# Minibinder substitutions against RumA

Our target was 23S rRNA (uracil-5-)-methyltransferase RumA from Bacteroidota, possibly just one domain of it.

Target sequence: MKKVFTDDFIATYGTPDVVITDPPREGMHKDVVKQLLKILPKRIVYVSCNSATQARDLSLLSDHYLIKKVQPVDMFPHTQHVENVVLLEGIHV

Starting binder: QESELYPFVERVKIDGEEKNLFIFTDDNDSPLAGLFRLYKKIEGFSKLFKSNVLKPLLKEFEERPEDFIEIRAKFLLSLMGFSFEKI

Computed backbone of the complex, before any changes:
């Protein structure tokens, strides 16, 4: 993930309009959050199984993004695994 | 550890407009892949995905599980209220 938003990566693949991210239980690395705040994709879809780290990362993004939709999803109905899907939209889009 | 999170970059149509879509997910532990594995074991599970959008995606995943990143993106964008087409 750290290598995704390097100058070389952006030169090859361009900048994202929409990012879908599904980080591990620890949430996004702080450097990934900083890179998202540098690039400012218009929309972020953040999928998480850990509400605490998701809330931390959403708080870090909150100066530039509004939470537009929150949808919990029981991806495994016979297990205890629940994902929370959040749509973020850039404030100045 | 971060080497297992591969970006998937596509030019797609979202609500009829061409967009650059970046997808960051773990290929080995995608929640959507787990959902499809359960779908094969539990026939009643498919009742949760009776929409015309999700049925073709489940069939595609069953036939081509290596494309789960794209299938997952279609599901997530539809869940958030967007239409999605691969260019």
């Amino acid at each position: 993930m750290k290598k995704v938003f390097t100058d070389d990566f952006i030169a090859t693949y361009g900048t994202p309009d929409v990012v879908i991210t599904d980080p591990p239980r620890e949430g996004m690395h702080k450097d990934v959050v900083k890179q998202l705040l540098k690039i400012l994709p218009k929309r972020i879809v953040y999928v998480s199984c850990n509400s605490a780290t998701q809330a931390r990362d959403l708080s870090l993004l909150s100066d530039h993004y509004l939470i537009k939709k929150v949808q919990p999803v029981d991806m495994f109905p016979h297990t205890q695994h629940v994902e929370n899907v959040v749509l973020l939209e850039g404030i100045h889009v | 550890q971060e080497s297992e999170l591969y970006p998937f970059v596509e030019r797609v149509k979202i609500d009829g407009e061409e967009k650059n879509l970046f997808i960051f997910t773990d290929d080995n532990d995608s929640p959507l892949a787990g959902l499809f594995r359960l779908y094969k074991k539990i026939e009643g599970f498919s009742k949760l995905f009776k929409s015309n959008v999700l049925k073709p995606l489940l069939k595609e995943f069953e036939e081509r599980p290596e494309d789960f990143i794209e299938i997952r993106a279609k599901f997530l964008l539809s869940l958030m209220g967007f239409s999605f087409e691969k260019i």

Every structure and every statement about binding here comes from prediction, with nothing measured.

## F82L

We began with F82L, which ranked about level with the starting design, our initial reference. In a binder loop, F82 had rested against the target's R43 and L87. The smaller leucine kept only R43, while binder L77 and M80 picked up contacts with target I20 and V86. The aromatic ring therefore seemed dispensable, but the reference stayed as it was.

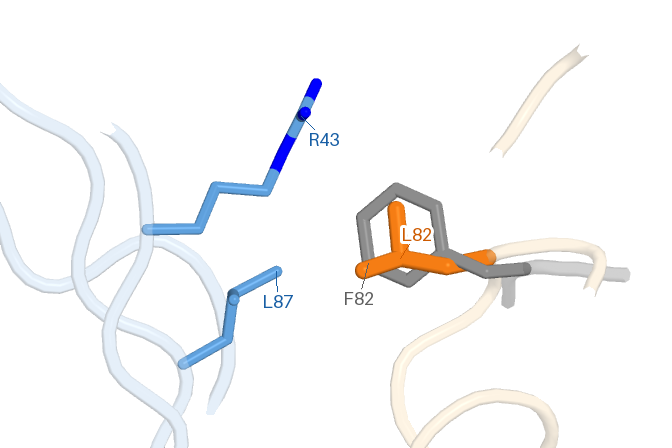
F82L beside target R43 and L87, with the old side chain in gray, the new one in orange and target residues in blue. These views use one predicted model apiece and draw its polar contacts as dashes; the text goes by what most predictions agree on, which may be fewer bonds.

## F22L, I23A and F82Y

Together, F22L, I23A and F82Y ranked worse. On the binder's second strand, L22 preserved the backbone hydrogen bonds to target V18 and I20, trading side-chain contact with T15 for V4 and V19. Binder A23 still reached target I20, though with less surface to offer, and Y82 formed a hydrogen bond to target R43. Thinner packing along the strand may have outweighed that bond, but we could not separate the substitutions.

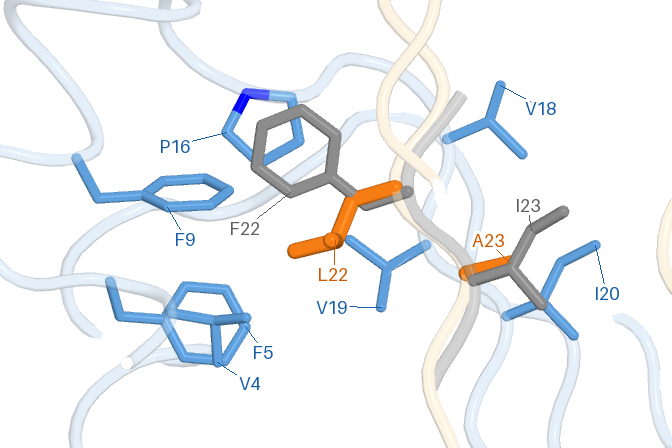
F22L and I23A with target F5, F9, P16, V18 and I20.

## L21N, F45H and L48M

The variant carrying L21N, F45H and L48M ranked far worse, and no reliable complex emerged. Binder L21 had lain against the target's V18 and I20, a hydrophobic patch that polar asparagine would presumably suit poorly. Binder F45 had only grazed target M75, and L48 had no consistent contact, although changing either could have disturbed the binder's own fold.

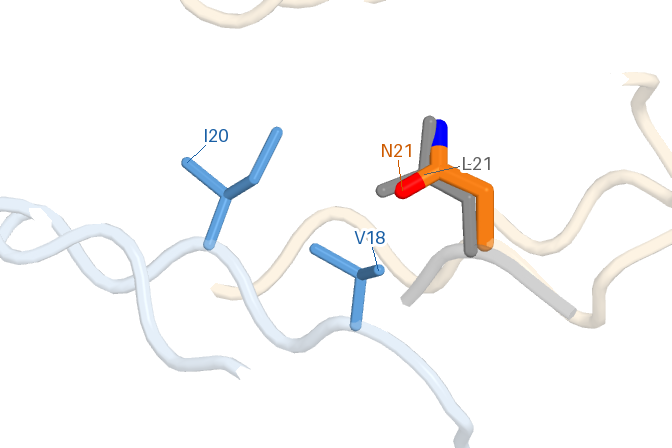
L21N next to target V18 and I20.

## M80L

M80L alone left predicted binding essentially unchanged. From the binder's third helix, leucine covered the same target residues as methionine: V45, K69, V85 and L87. This mostly nonpolar site apparently accepted either side chain. A few polar contacts appeared elsewhere without lifting the ranking, and we kept the reference.

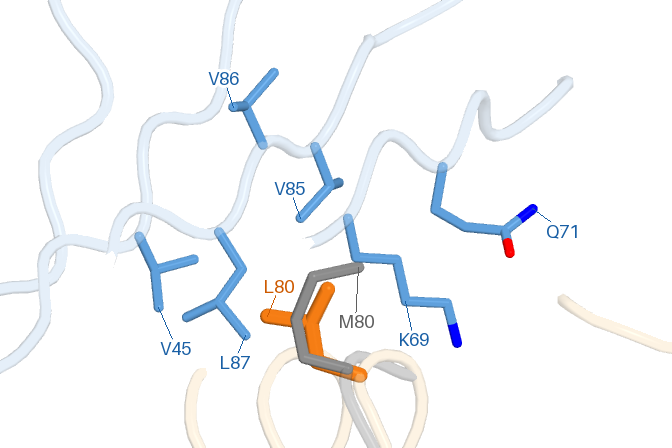
M80L among target V45, K69, V85 and L87.

## F22L, A73R and L77A

With F22L, A73R and L77A, the binder was predicted to bind far worse, and its placement became uncertain. Binder A73 and L77, both in the third helix, had lightly touched target I20, with L77 also brushing V45. A long, charged arginine and a shortened neighbour might have upset how that helix sat, but without a dependable structure this remained conjecture.

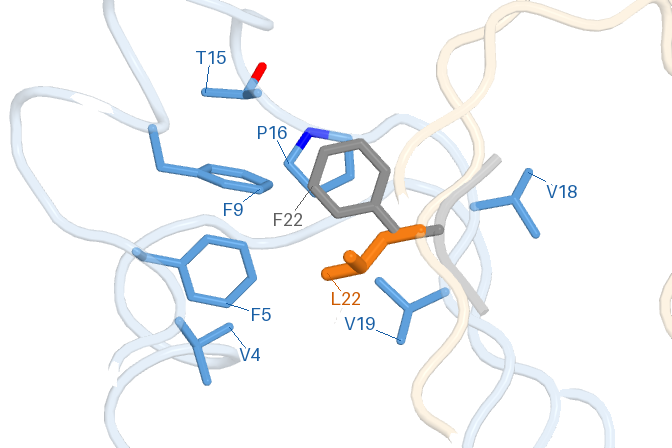
F22L near target F5, F9, T15 and P16.

## L21F, G34K and F45A

Next came L21F, G34K and F45A, which ranked far worse and yielded no trustworthy arrangement. Phenylalanine kept binder position 21 hydrophobic, but may have been too bulky beside target V18 and I20. The binder also gained a lysine in its first helix, where glycine had made no regular target contact, and lost the ring at position 45. Any of these could have contributed.

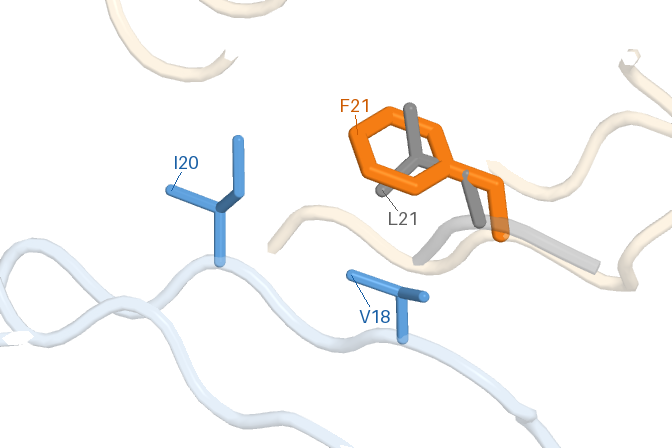
L21F alongside target V18 and I20.

## L79R and F82H

The pair L79R and F82H ranked far worse, with no convincing model of the complex. Binder L79 had packed against target Q71 and V85 while its backbone bonded to K69, and binder F82 had covered target R43 and L87. Both replacements were more polar. Plausibly they spoiled that packing, and the arginine may also have been repelled by target K69.

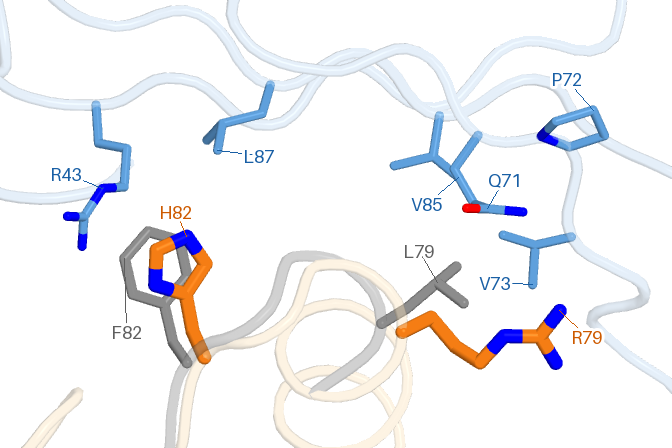
L79R and F82H with target R43, Q71, V85 and L87.

## L5E and L79V

L5E with L79V made no appreciable difference to the ranking. Binder V79 retained the backbone bond to target K69 and the contact with Q71, but fell short of V85. In the binder's opening loop, E5 just skimmed target M1, K3 and V4. A smaller hydrophobic residue thus seemed tolerable at position 79, and the starting design remained our reference.

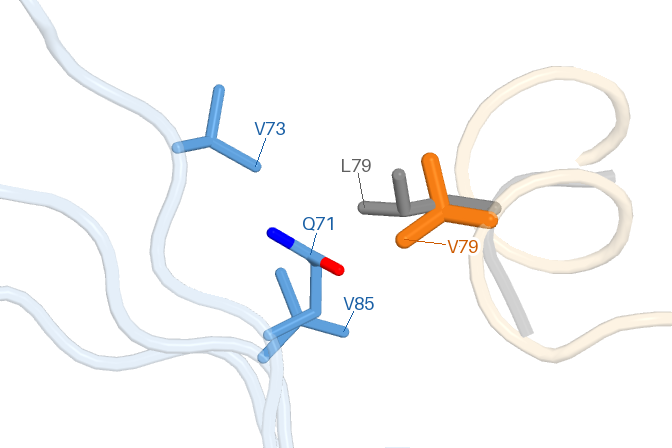
L79V near target Q71, V73 and V85.

## V9P and L48I

The combination of V9P and L48I was predicted to bind better and became the reference. On the binder's first strand, proline met the same target rings as valine had, F9 and Y13, while position 48 still had no stable contact.

The binder shifted, however. Its K19 moved away from the like charge of target R43, and its N20 and D29 reached target P16 and P24, though D29 also approached the acidic E26. Proline's rigidity may have favored this seating, but neither substitution was tested alone.

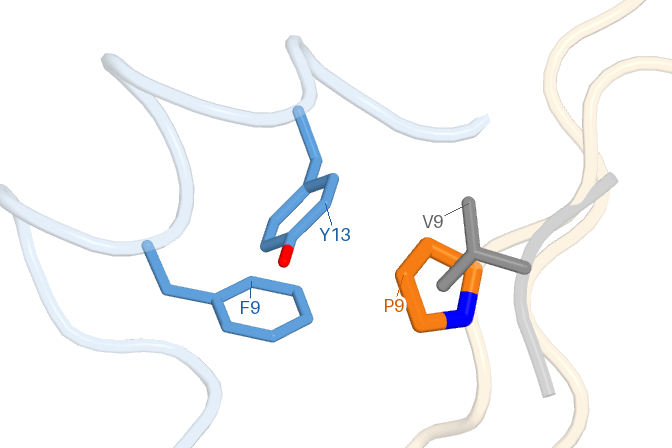
V9P against target F9 and Y13.

## F24L

On that background, F24L ranked better, so we carried it forward. Leucine maintained the second strand's backbone bonds to target I20 and D22 and its packing on F5 and T21, while exchanging V32 for V19. Meanwhile, binder S3 settled against target P24, and binder L5 against P23 and P24.

Here a single substitution earned the credit. The smaller side chain probably fitted this spot more comfortably, letting the binder's opening loop lie on the target's prolines.

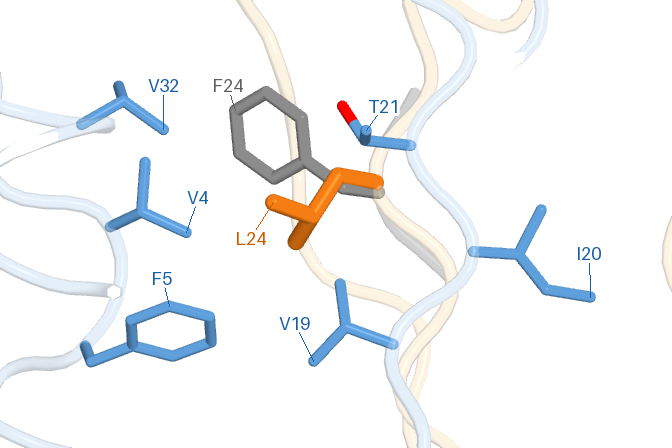
F24L with target F5, V19, I20, T21 and V32.

## P7I, I23A and L24F

Combining P7I and I23A with the reversal L24F gave a variant that ranked far worse. Binder I7 kept proline's partners, target V4 and F9, but A23 now hardly reached target I20. The restored phenylalanine touched target V32 again and lost F5. The binder moved, and its opening loop left target P23 and P24. That fitted the earlier preference for leucine at position 24, though the other substitutions may have added to the damage.

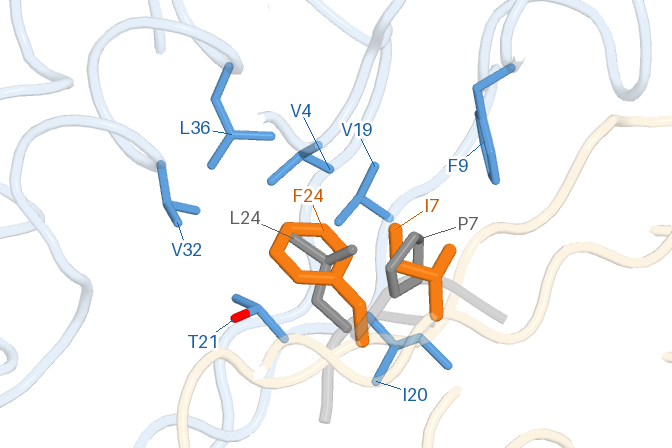
L24F and P7I with target V4, F9, V19, T21 and V32.

## L54I

L54I ranked much like the reference, which we retained. In the binder's second helix, L54 had leaned on target V73 and M75, whereas isoleucine merely brushed M75. Since so little followed from that loss, the contact was probably peripheral.

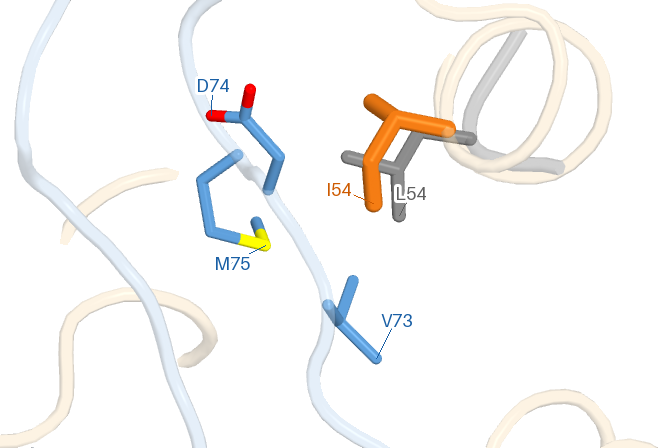
L54I beside target V73 and M75.

## F22L

Tested by itself, F22L was predicted to bind about as well as the reference and was not adopted. Leucine held the backbone pairing and the packing on target F5, F9 and P16, giving up Y13 and T15 while adding V19. The pocket evidently did not require a ring. This suggested that the accompanying substitutions mattered in the earlier F22L variants, although those had a different reference.

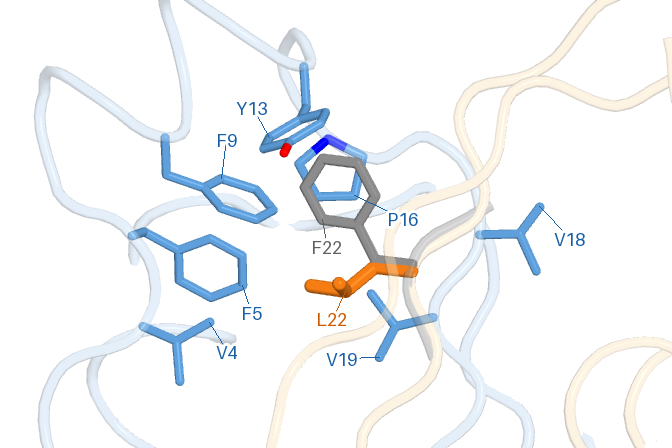
F22L among target F5, F9, Y13, P16 and V19.

## E4L and L21Y

Predicted binding was far worse with E4L and L21Y. Binder L4 could not reproduce glutamate's salt bridge to target K2, and the opening loop came off target P23 and P24. Binder Y21 lost target I20 and scarcely touched V18. Every replacement of L21 had now accompanied a large drop, suggesting a snug site for leucine, but each had come with other substitutions.

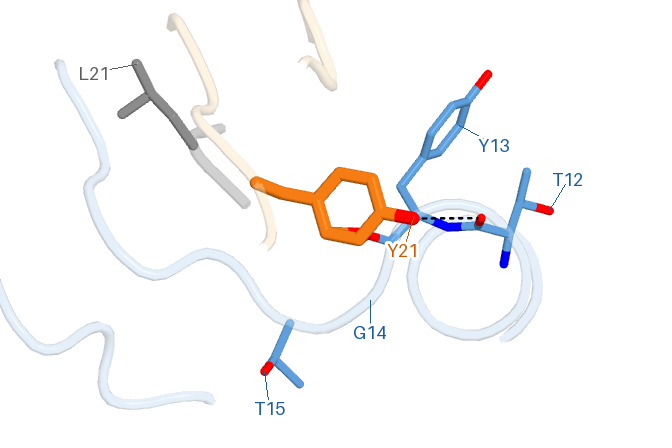
L21Y near target T12, Y13, G14 and T15, with the old binder laid onto the new pose.

## P9R, N20D and F75L

A variant with P9R, N20D and F75L ranked far worse. Binder R9 kept target Y13 but lost F9. Binder N20 had hydrogen-bonded to the target backbone at Y13 and T15. Aspartate, which lacks the amide's donor group, lost those bonds and set a negative charge near target D17, although the backbone pairing survived. Binder position 75 had no persistent contact either way, making the other substitutions the likelier causes.

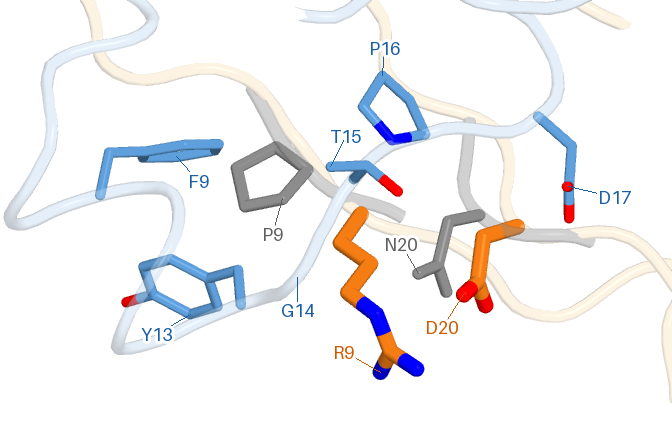
N20D and P9R with target F9, Y13, T15, P16 and D17.

## K19V, F22V and D26V

The substitutions K19V, F22V and D26V together ranked better, giving us a new reference. Binder V19 still lay against target D17. Binder V22 released target Y13 and T15 but kept F5, F9, P16 and the backbone bonds. Where binder D26 had grazed the similarly charged target D22, valine now packed on target P24. Salt bridges also formed from binder E17 to target K42 and from binder R72 to target E83.

Valine's preference for strands and the removal of an awkward charge could both have helped, though no variant isolated either effect.

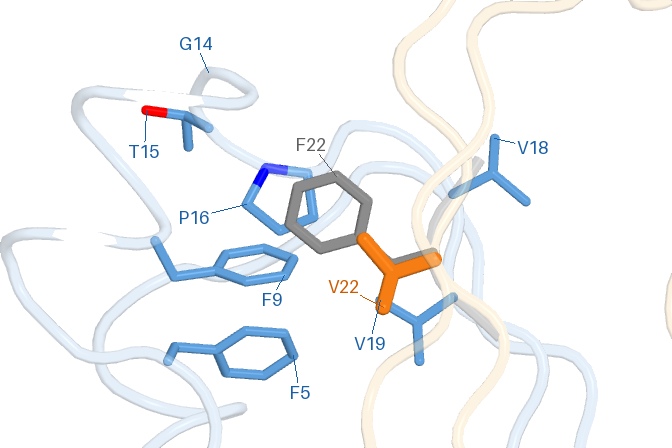
F22V facing target F5, F9 and P16.

## Q1G

Q1G left the ranking about where it was, and the reference stood. Neither glutamine nor glycine at the binder's tip made lasting contact with the target, so there was probably little to gain or lose.

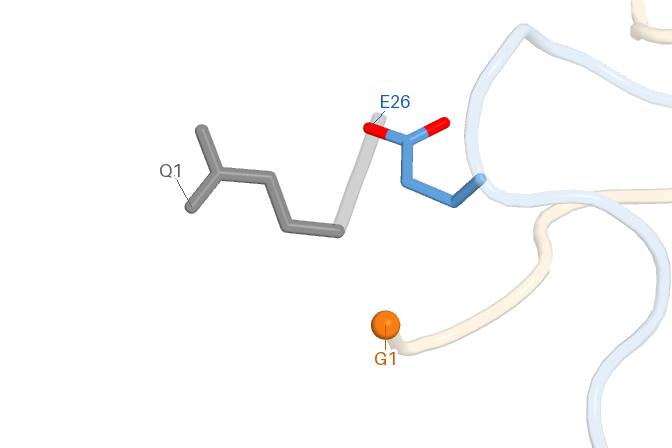
Q1G and target E26, with the old binder superimposed on the new pose.

## V22W, L38F and L77Q

With V22W, L38F and L77Q, the design ranked far worse. Binder W22 kept valine's contacts and added target T15, and F38 in the first helix packed on target M75. But binder Q77 lost target I20, and neighbouring contacts went too: binder L79 with target V85, M80 with V45, and F82 with R43. A polar residue may have loosened the third helix, or tryptophan may have crowded its pocket. Added contact from the larger rings did not rescue the variant.

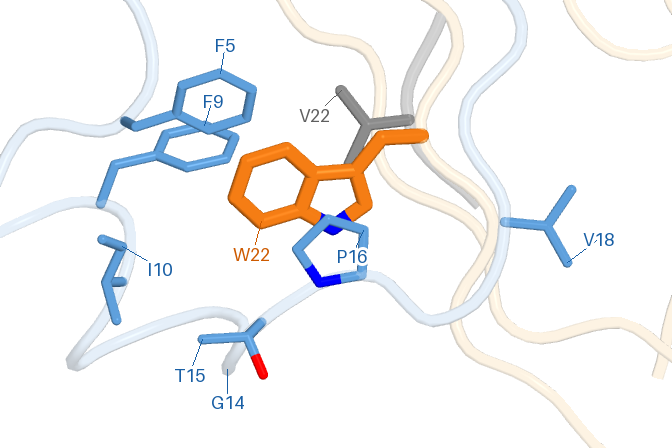
V22W among target F5, F9, T15 and P16.

## What the predictions favor

The best design overall carried V9P, K19V, F22V, F24L, D26V and L48I. It ranked far better than the start, and its interface was modelled with confidence.

Final binder: QESELYPFPERVKIDGEEVNLVILTVDNDSPLAGLFRLYKKIEGFSKIFKSNVLKPLLKEFEERPEDFIEIRAKFLLSLMGFSFEKI

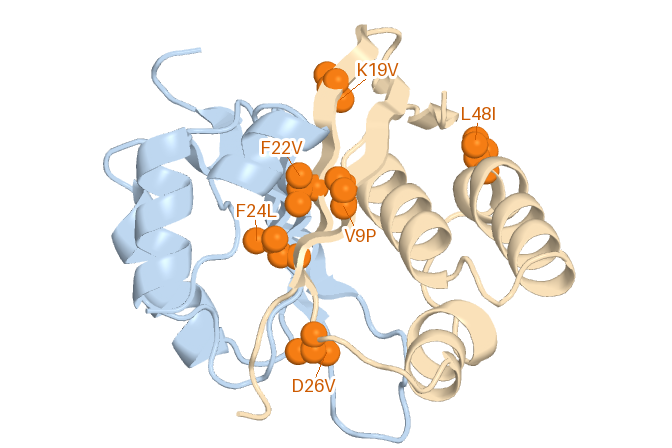
The whole final complex, with the target in pale blue, the binder in pale orange and side chains that differ from the start as orange spheres.

For this target, the predictions favor a binder strand whose positions 20, 22 and 24 pair with the target backbone from D17 to D22. They favor asparagine at 20 for hydrogen bonding, leucine at 21 and isoleucine at 23 over target I20, and leucine rather than phenylalanine at 24. Position 22 needs to meet target F5, F9 and P16, for which valine, leucine or phenylalanine served.

Around that strand, the favored binder has prolines at 7 and 9 against target F9, nonpolar residues at 5 and 26 on target P24, and E4, E17 and R72 facing opposite charges. Hydrophobic side chains at binder 76, 77, 79, 80 and 82 cover the target's sheet, including I20, V45, V47, V85 and L87, with some freedom of size.

The changes to avoid are less certain, because they came in combinations. The predictions argue against replacing binder L21, shrinking I23, placing an acid at 20 or tryptophan at 22, and putting polar residues at 77 or 79.